Interviewer: Our target is the Required for excision 1-B domain-containing protein: MTGEAVRELLQRLRALQSERVETYRLFEEGHRAYLSSAPRYDFPRYRQLVHEVTVAFSGISREVLDIAGRLRDELGRPDLAQHLARLQEREQEKLQLTAQLQLARQQAQEQPEVDTHQQEVQELKHK

The starting design is a 77-residue minibinder: PSEAELQKKMRRALPDLVPAYIRLYIAENRLEAAERELAAGGGSEEEVERLERRVERLRADLKEAKANFDEAEAAAQ

Where do they meet?

Designer: The binder's first helix lies along a mostly helical target surface, running from around Phe43 and Arg47 to Leu65 and Gln92. All structures and binding changes here come from computation, not measurement.

Interviewer: The first round mutates the binder with L14E/Y25L. What do those residues touch?

Designer: Leu14 meets the target's Tyr34, Phe43 and Tyr46, while Tyr25 contacts Thr54, Phe57, Ser58 and Leu95 and hydrogen-bonds to Ser61. The variant is predicted to bind more weakly, with no reliable placement. A charge among aromatic rings is a plausible cause, though neither mutation is isolated.

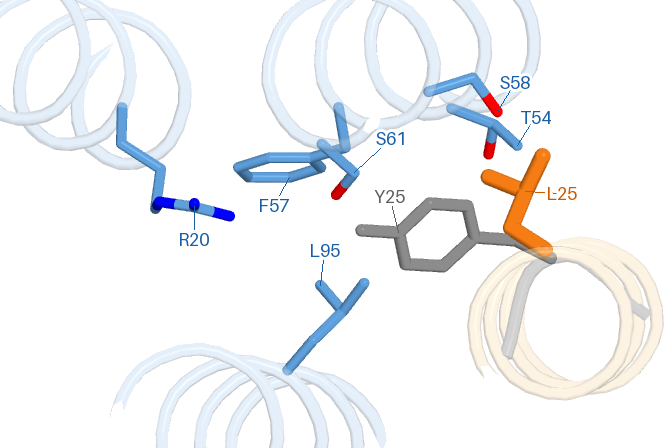
Y25L, overlaid on the earlier pose near target Phe57, Ser61 and Leu95, with the old side chain gray, the new orange and target residues blue. Only one of the repeated predictions is pictured each time, with dashes for its possible hydrogen bonds; only those that persist from model to model count as bonds in the text.

Interviewer: What about R30V/R36E?

Designer: Arg30 hydrogen-bonds to target Gln92, and Arg36 rests against Leu65. The modelled interaction gets weaker and the docking is uncertain. Valine cannot make that bond, and glutamate might repel target Asp66.

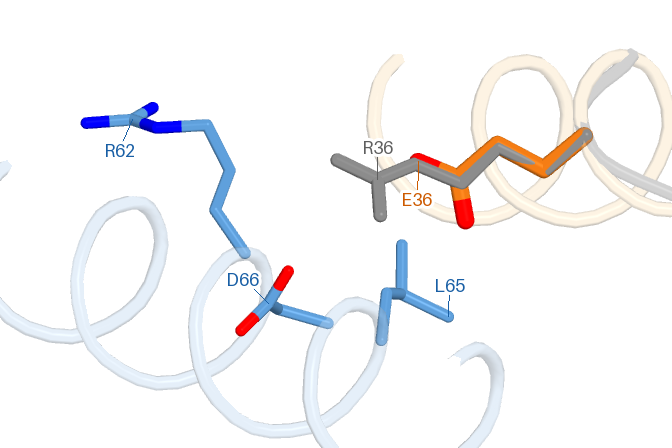
R36E, overlaid on the earlier pose near target Arg62, Leu65 and Asp66.

Interviewer: And N29L/R30H?

Designer: Asn29 and Arg30 hydrogen-bond to target Ser61 and Gln92, respectively. This is expected to be a weaker binder, without a dependable pose. Disturbing neighbouring polar contacts together may be responsible.

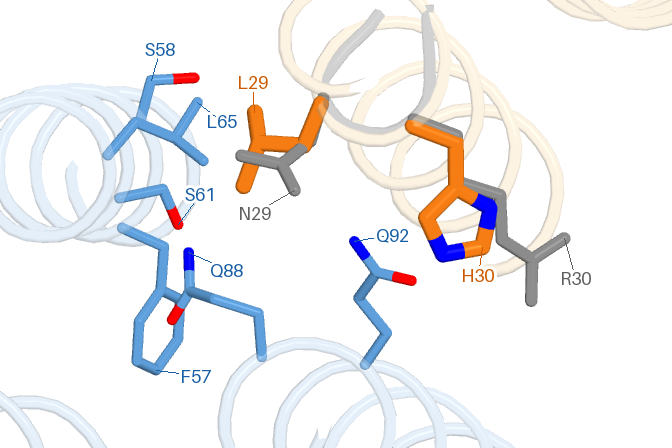
N29L/R30H, overlaid on the earlier pose near target Ser61 and Gln92.

Interviewer: What does E3F do?

Designer: Glu3 only grazes target Arg40. With phenylalanine, predicted binding weakens and the binder's position is unclear. So faint a contact hardly explains that.

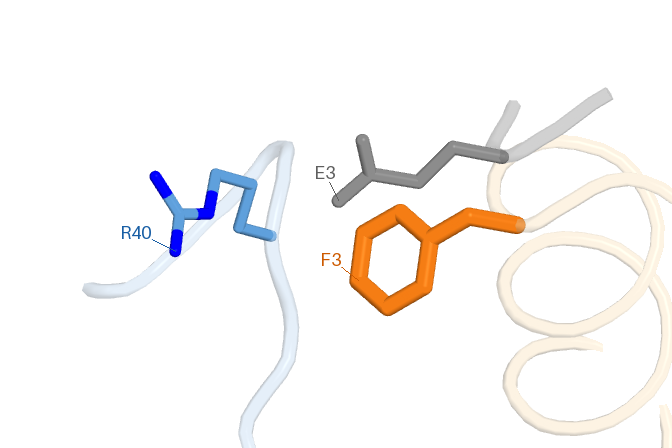
E3F beside target Arg40.

Interviewer: And E3R, at the same spot near target Arg40?

Designer: It is predicted to bind more weakly too, again with no settled pose. Repulsion between arginines is possible, but would not account for phenylalanine.

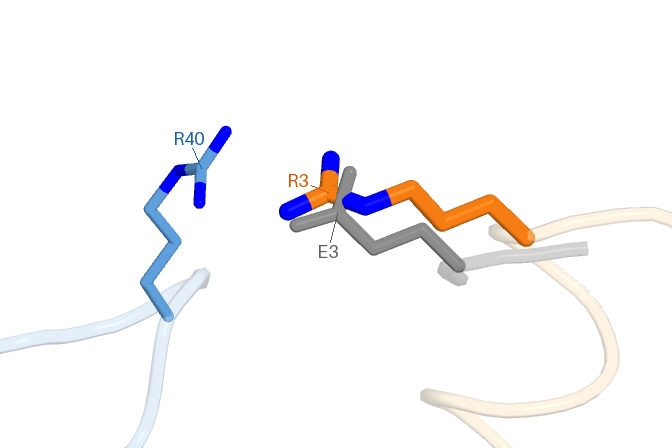
E3R beside target Arg40.

Interviewer: Next comes R30K/K66D.

Designer: Arg30 has its bond to target Gln92, while Lys66, on the binder's second helix, makes no consistent contact. The modelled interaction gets much stronger, making this the current lead. Lys30 merely brushes Gln92, and binder Tyr21 loses a hydrogen bond to His51. However, Asp66 and Asp70 form salt bridges with target Arg47, and binder Phe69 settles against Phe43 and Arg47. Reversing the charge probably draws the second helix in, although the mutations are not separated.

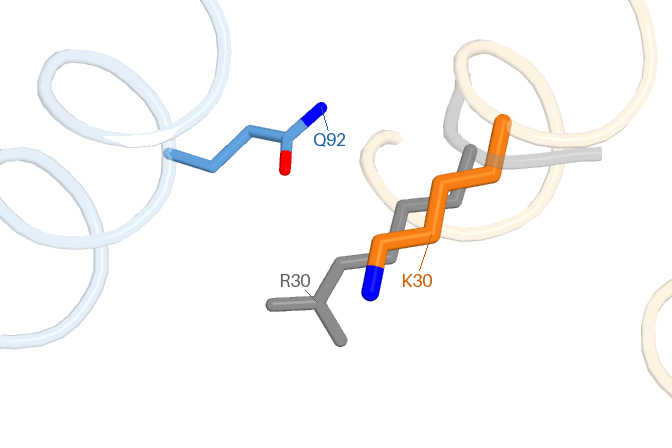
R30K beside target Gln92.

Interviewer: How does Q7N/D70E compare with that lead?

Designer: Gln7 touches target Arg40 and Phe43 and hydrogen-bonds to Tyr41's backbone, while Asp70 pairs with Arg47. We expect a far weaker binder, and no trustworthy pose emerges. Both mutations preserve chemistry but alter length, so reach may matter at either position.

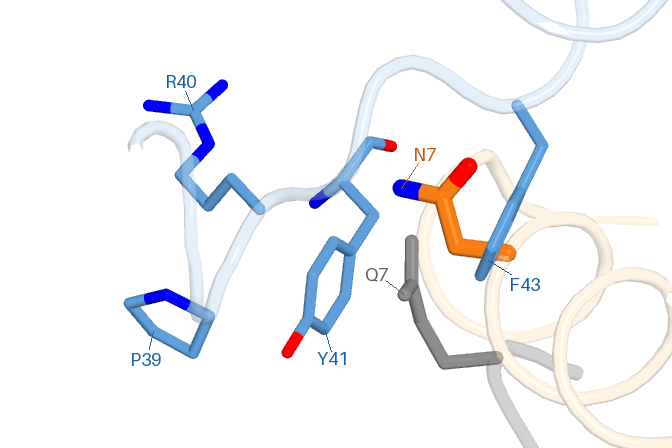
Q7N near target Arg40, Tyr41 and Phe43.

Interviewer: What happens with M10K/Y21F?

Designer: Met10 lies against target Phe43, and Tyr21 against Val50 and His51. The pair is predicted to bind much more weakly. The binder shifts: Lys10 has no lasting contact, Phe21 meets Phe43, Tyr46, Arg47 and Val50, and binder Glu3 and Gln7 let go of Arg40, with Gln7 also losing Tyr41. Lysine may be a poor partner for Phe43 here, but either mutation could contribute.

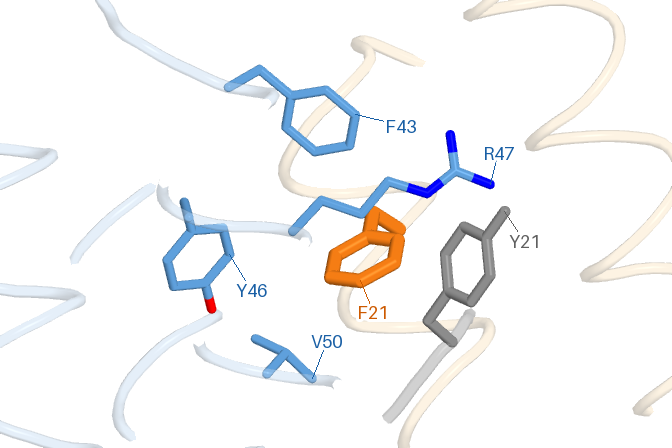
Y21F near target Phe43, Tyr46, Arg47 and Val50, with the old binder overlaid on the new pose.

Interviewer: And P19F?

Designer: Pro19 starts out against target Leu103 but has no stable contact in the current lead. The modelled interaction gets stronger, and this becomes the lead. Phe19 reaches Ala99, Gln100 and Leu103, and binder Lys30 sits closer against Gln92. The ring probably covers surface that proline leaves exposed, and removing a proline may also steady the helix.

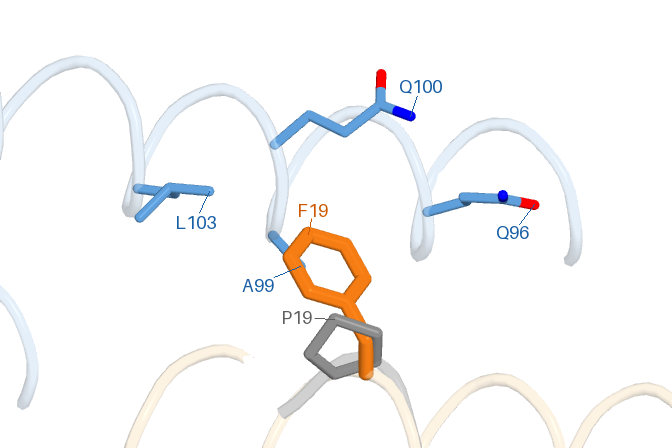
P19F near target Ala99, Gln100 and Leu103.

Interviewer: What does Y25G do?

Designer: Tyr25 contacts target Phe57, Ser58 and Leu95 and bonds to Ser61. Predicted binding is about the same, so the lead stays. Glycine just skims Ser58, while binder Tyr21 gains Thr54 and Leu14 loses Phe43. Tyr25 apparently contributes less than its contacts suggest, which points suspicion toward L14E in the first round.

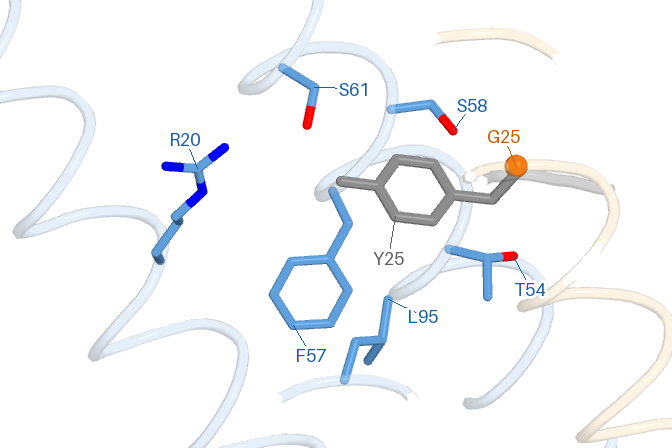
Y25G near target Phe57, Ser58, Ser61 and Leu95.

Interviewer: What about Y21F alone?

Designer: Tyr21 leans on target Val50 and His51. This is expected to be a weaker binder. Phenylalanine keeps both partners, so the contacts do not explain it; perhaps the site prefers a polar group.

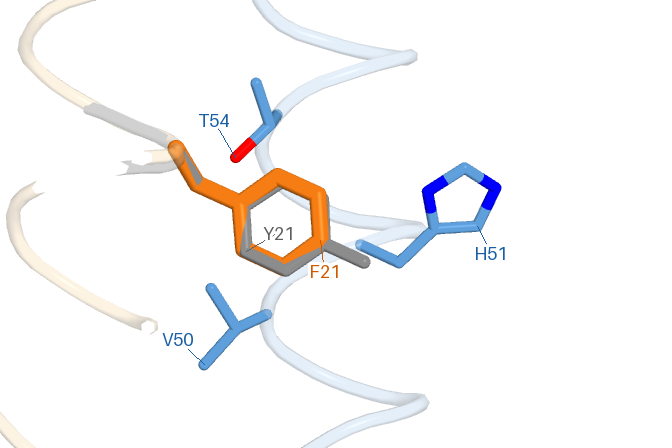
Y21F near target Val50 and His51.

Interviewer: And Y21Q, replacing that same ring against target Val50 and His51?

Designer: The modelled interaction is essentially unchanged, and the lead keeps tyrosine. Gln21 gives up Val50, retains His51 and hydrogen-bonds to Thr54, which may compensate.

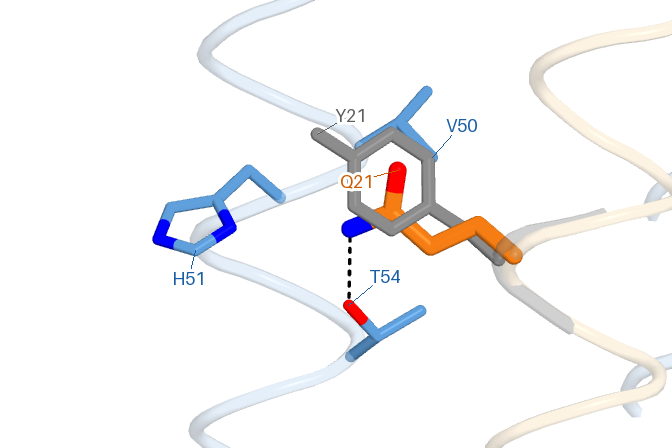
Y21Q near target Val50, His51 and Thr54.

Interviewer: How about Y21S/K30T?

Designer: Tyr21 has those same partners, and Lys30 touches target Gln92. Predicted binding holds roughly level, leaving the lead in place. Ser21 only grazes Val50 and Thr54, Thr30 hardly reaches Gln92, and binder Leu14 loses Phe43. Neither position seems to require a large side chain.

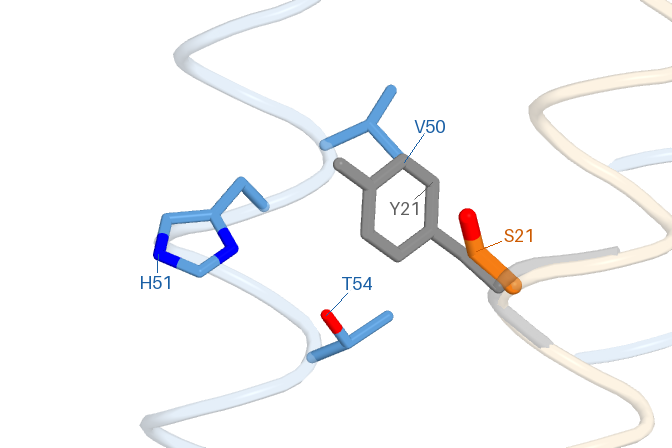
Y21S near target Val50, His51 and Thr54.

Interviewer: Next is R11I.

Designer: Arg11 lies along target Tyr41 and Phe43 and forms a salt bridge with Glu110. The variant is predicted to bind far more weakly and cannot be placed reliably. Short, uncharged isoleucine presumably cannot link the aromatic rings to that acid as arginine does.

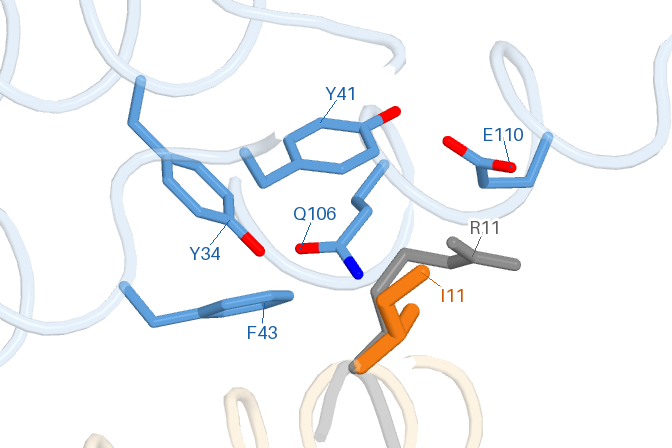
R11I, overlaid on the earlier pose near target Tyr41, Phe43 and Glu110.

Interviewer: And A40S?

Designer: Binder Ala40 sits at the fringe of target Arg72 and Asp73. Expected binding barely moves, so alanine stays. Serine hydrogen-bonds to both, but exposed bonds like these may simply replace bonds to water.

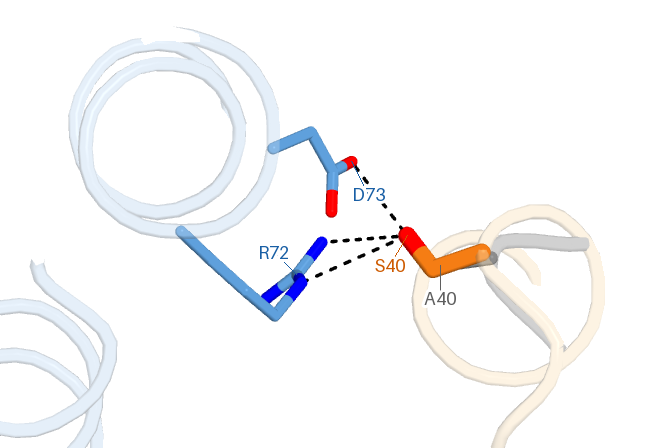
A40S near target Arg72 and Asp73.

Interviewer: What about E3H/E32D?

Designer: Glu3 brushes target Arg40, while Glu32 touches Leu65 and forms a salt bridge with Arg62. The modelled interaction stays comparable, and neither mutation is kept. His3 finds no regular partner, Asp32 retains only Leu65, and binder Gln7 loses Phe43 and its bond to Tyr41. A new salt bridge from binder Arg36 to target Asp66 may offset those losses.

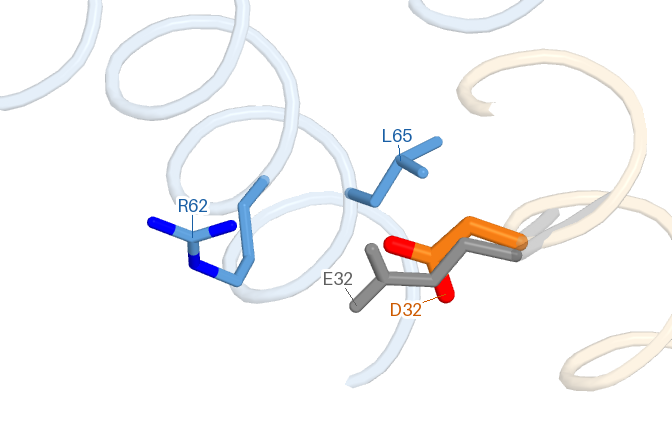
E32D near target Arg62 and Leu65.

Interviewer: And F19V?

Designer: Phe19 covers target Ala99, Gln100 and Leu103. Valine is predicted to bind more weakly and holds none of them consistently. That suggests the ring's reach matters, beyond simply removing proline.

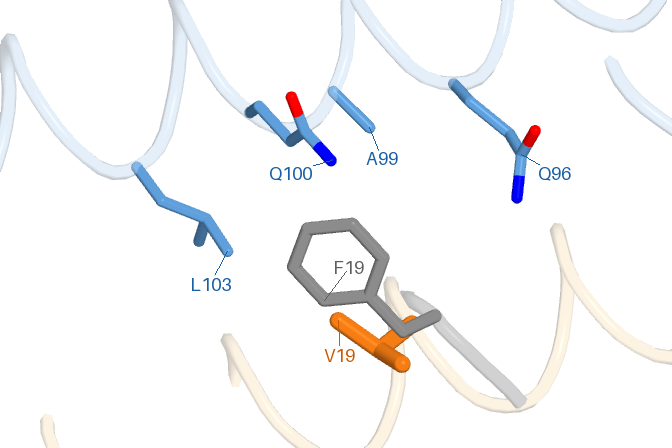
F19V near target Ala99, Gln100 and Leu103.

Interviewer: What does P15S do?

Designer: Pro15 rests against target Leu103. The variant is expected to be a stronger binder and takes over as lead. Ser15 scarcely meets Leu103 and binder Gln7 loses its bond to Tyr41, but Arg11 gains Gln106 and Leu14 gains Arg47. Replacing proline restores a backbone hydrogen-bond donor, which may let the helix seat better.

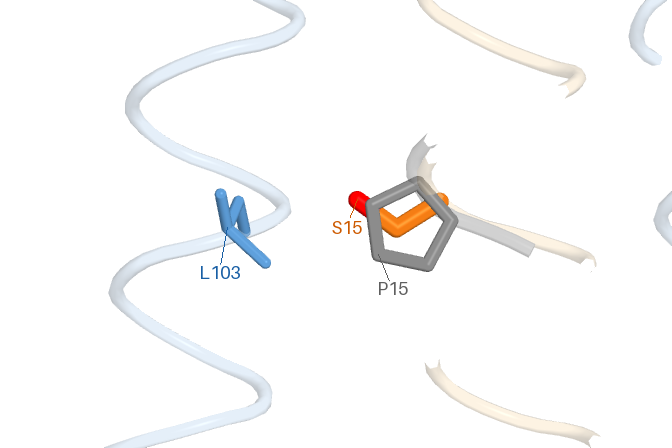
P15S beside target Leu103.

Interviewer: Which design comes out best overall?

Designer: That one, carrying P15S/P19F/R30K/K66D. It has a confidently modelled interface and is predicted to bind much more tightly than the start. Its sequence is: PSEAELQKKMRRALSDLVFAYIRLYIAENKLEAAERELAAGGGSEEEVERLERRVERLRADLKEADANFDEAEAAAQ

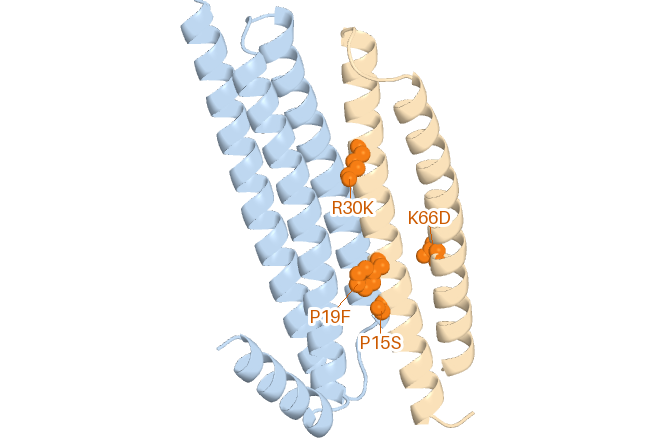
The whole final complex, with the target pale blue, the binder pale orange and side chains that differ from the start as orange spheres.

Interviewer: So what does this target want from a binder?

Designer: The predictions favor arginine at binder position 11, spanning target Tyr41, Phe43 and Glu110, and a large hydrophobic ring at 19, reaching Leu103. They favor serine over proline at 15. On evidence from paired mutations, they also favor nonpolar residues at 10 and 14 against target Phe43, and aspartates at 66 and 70 facing Arg47, with binder Phe69 alongside.

Binder positions 21, 25 and 30 tolerate smaller residues, with 21 apparently preferring a polar group, and extra hydrogen bonds at 40 bring no clear predicted gain. The predictions argue against shortening the side chains at 11 or 19, placing charges at 10 or 14, changing lengths at 7 and 70 together, and putting phenylalanine at 21 or either phenylalanine or arginine at 3.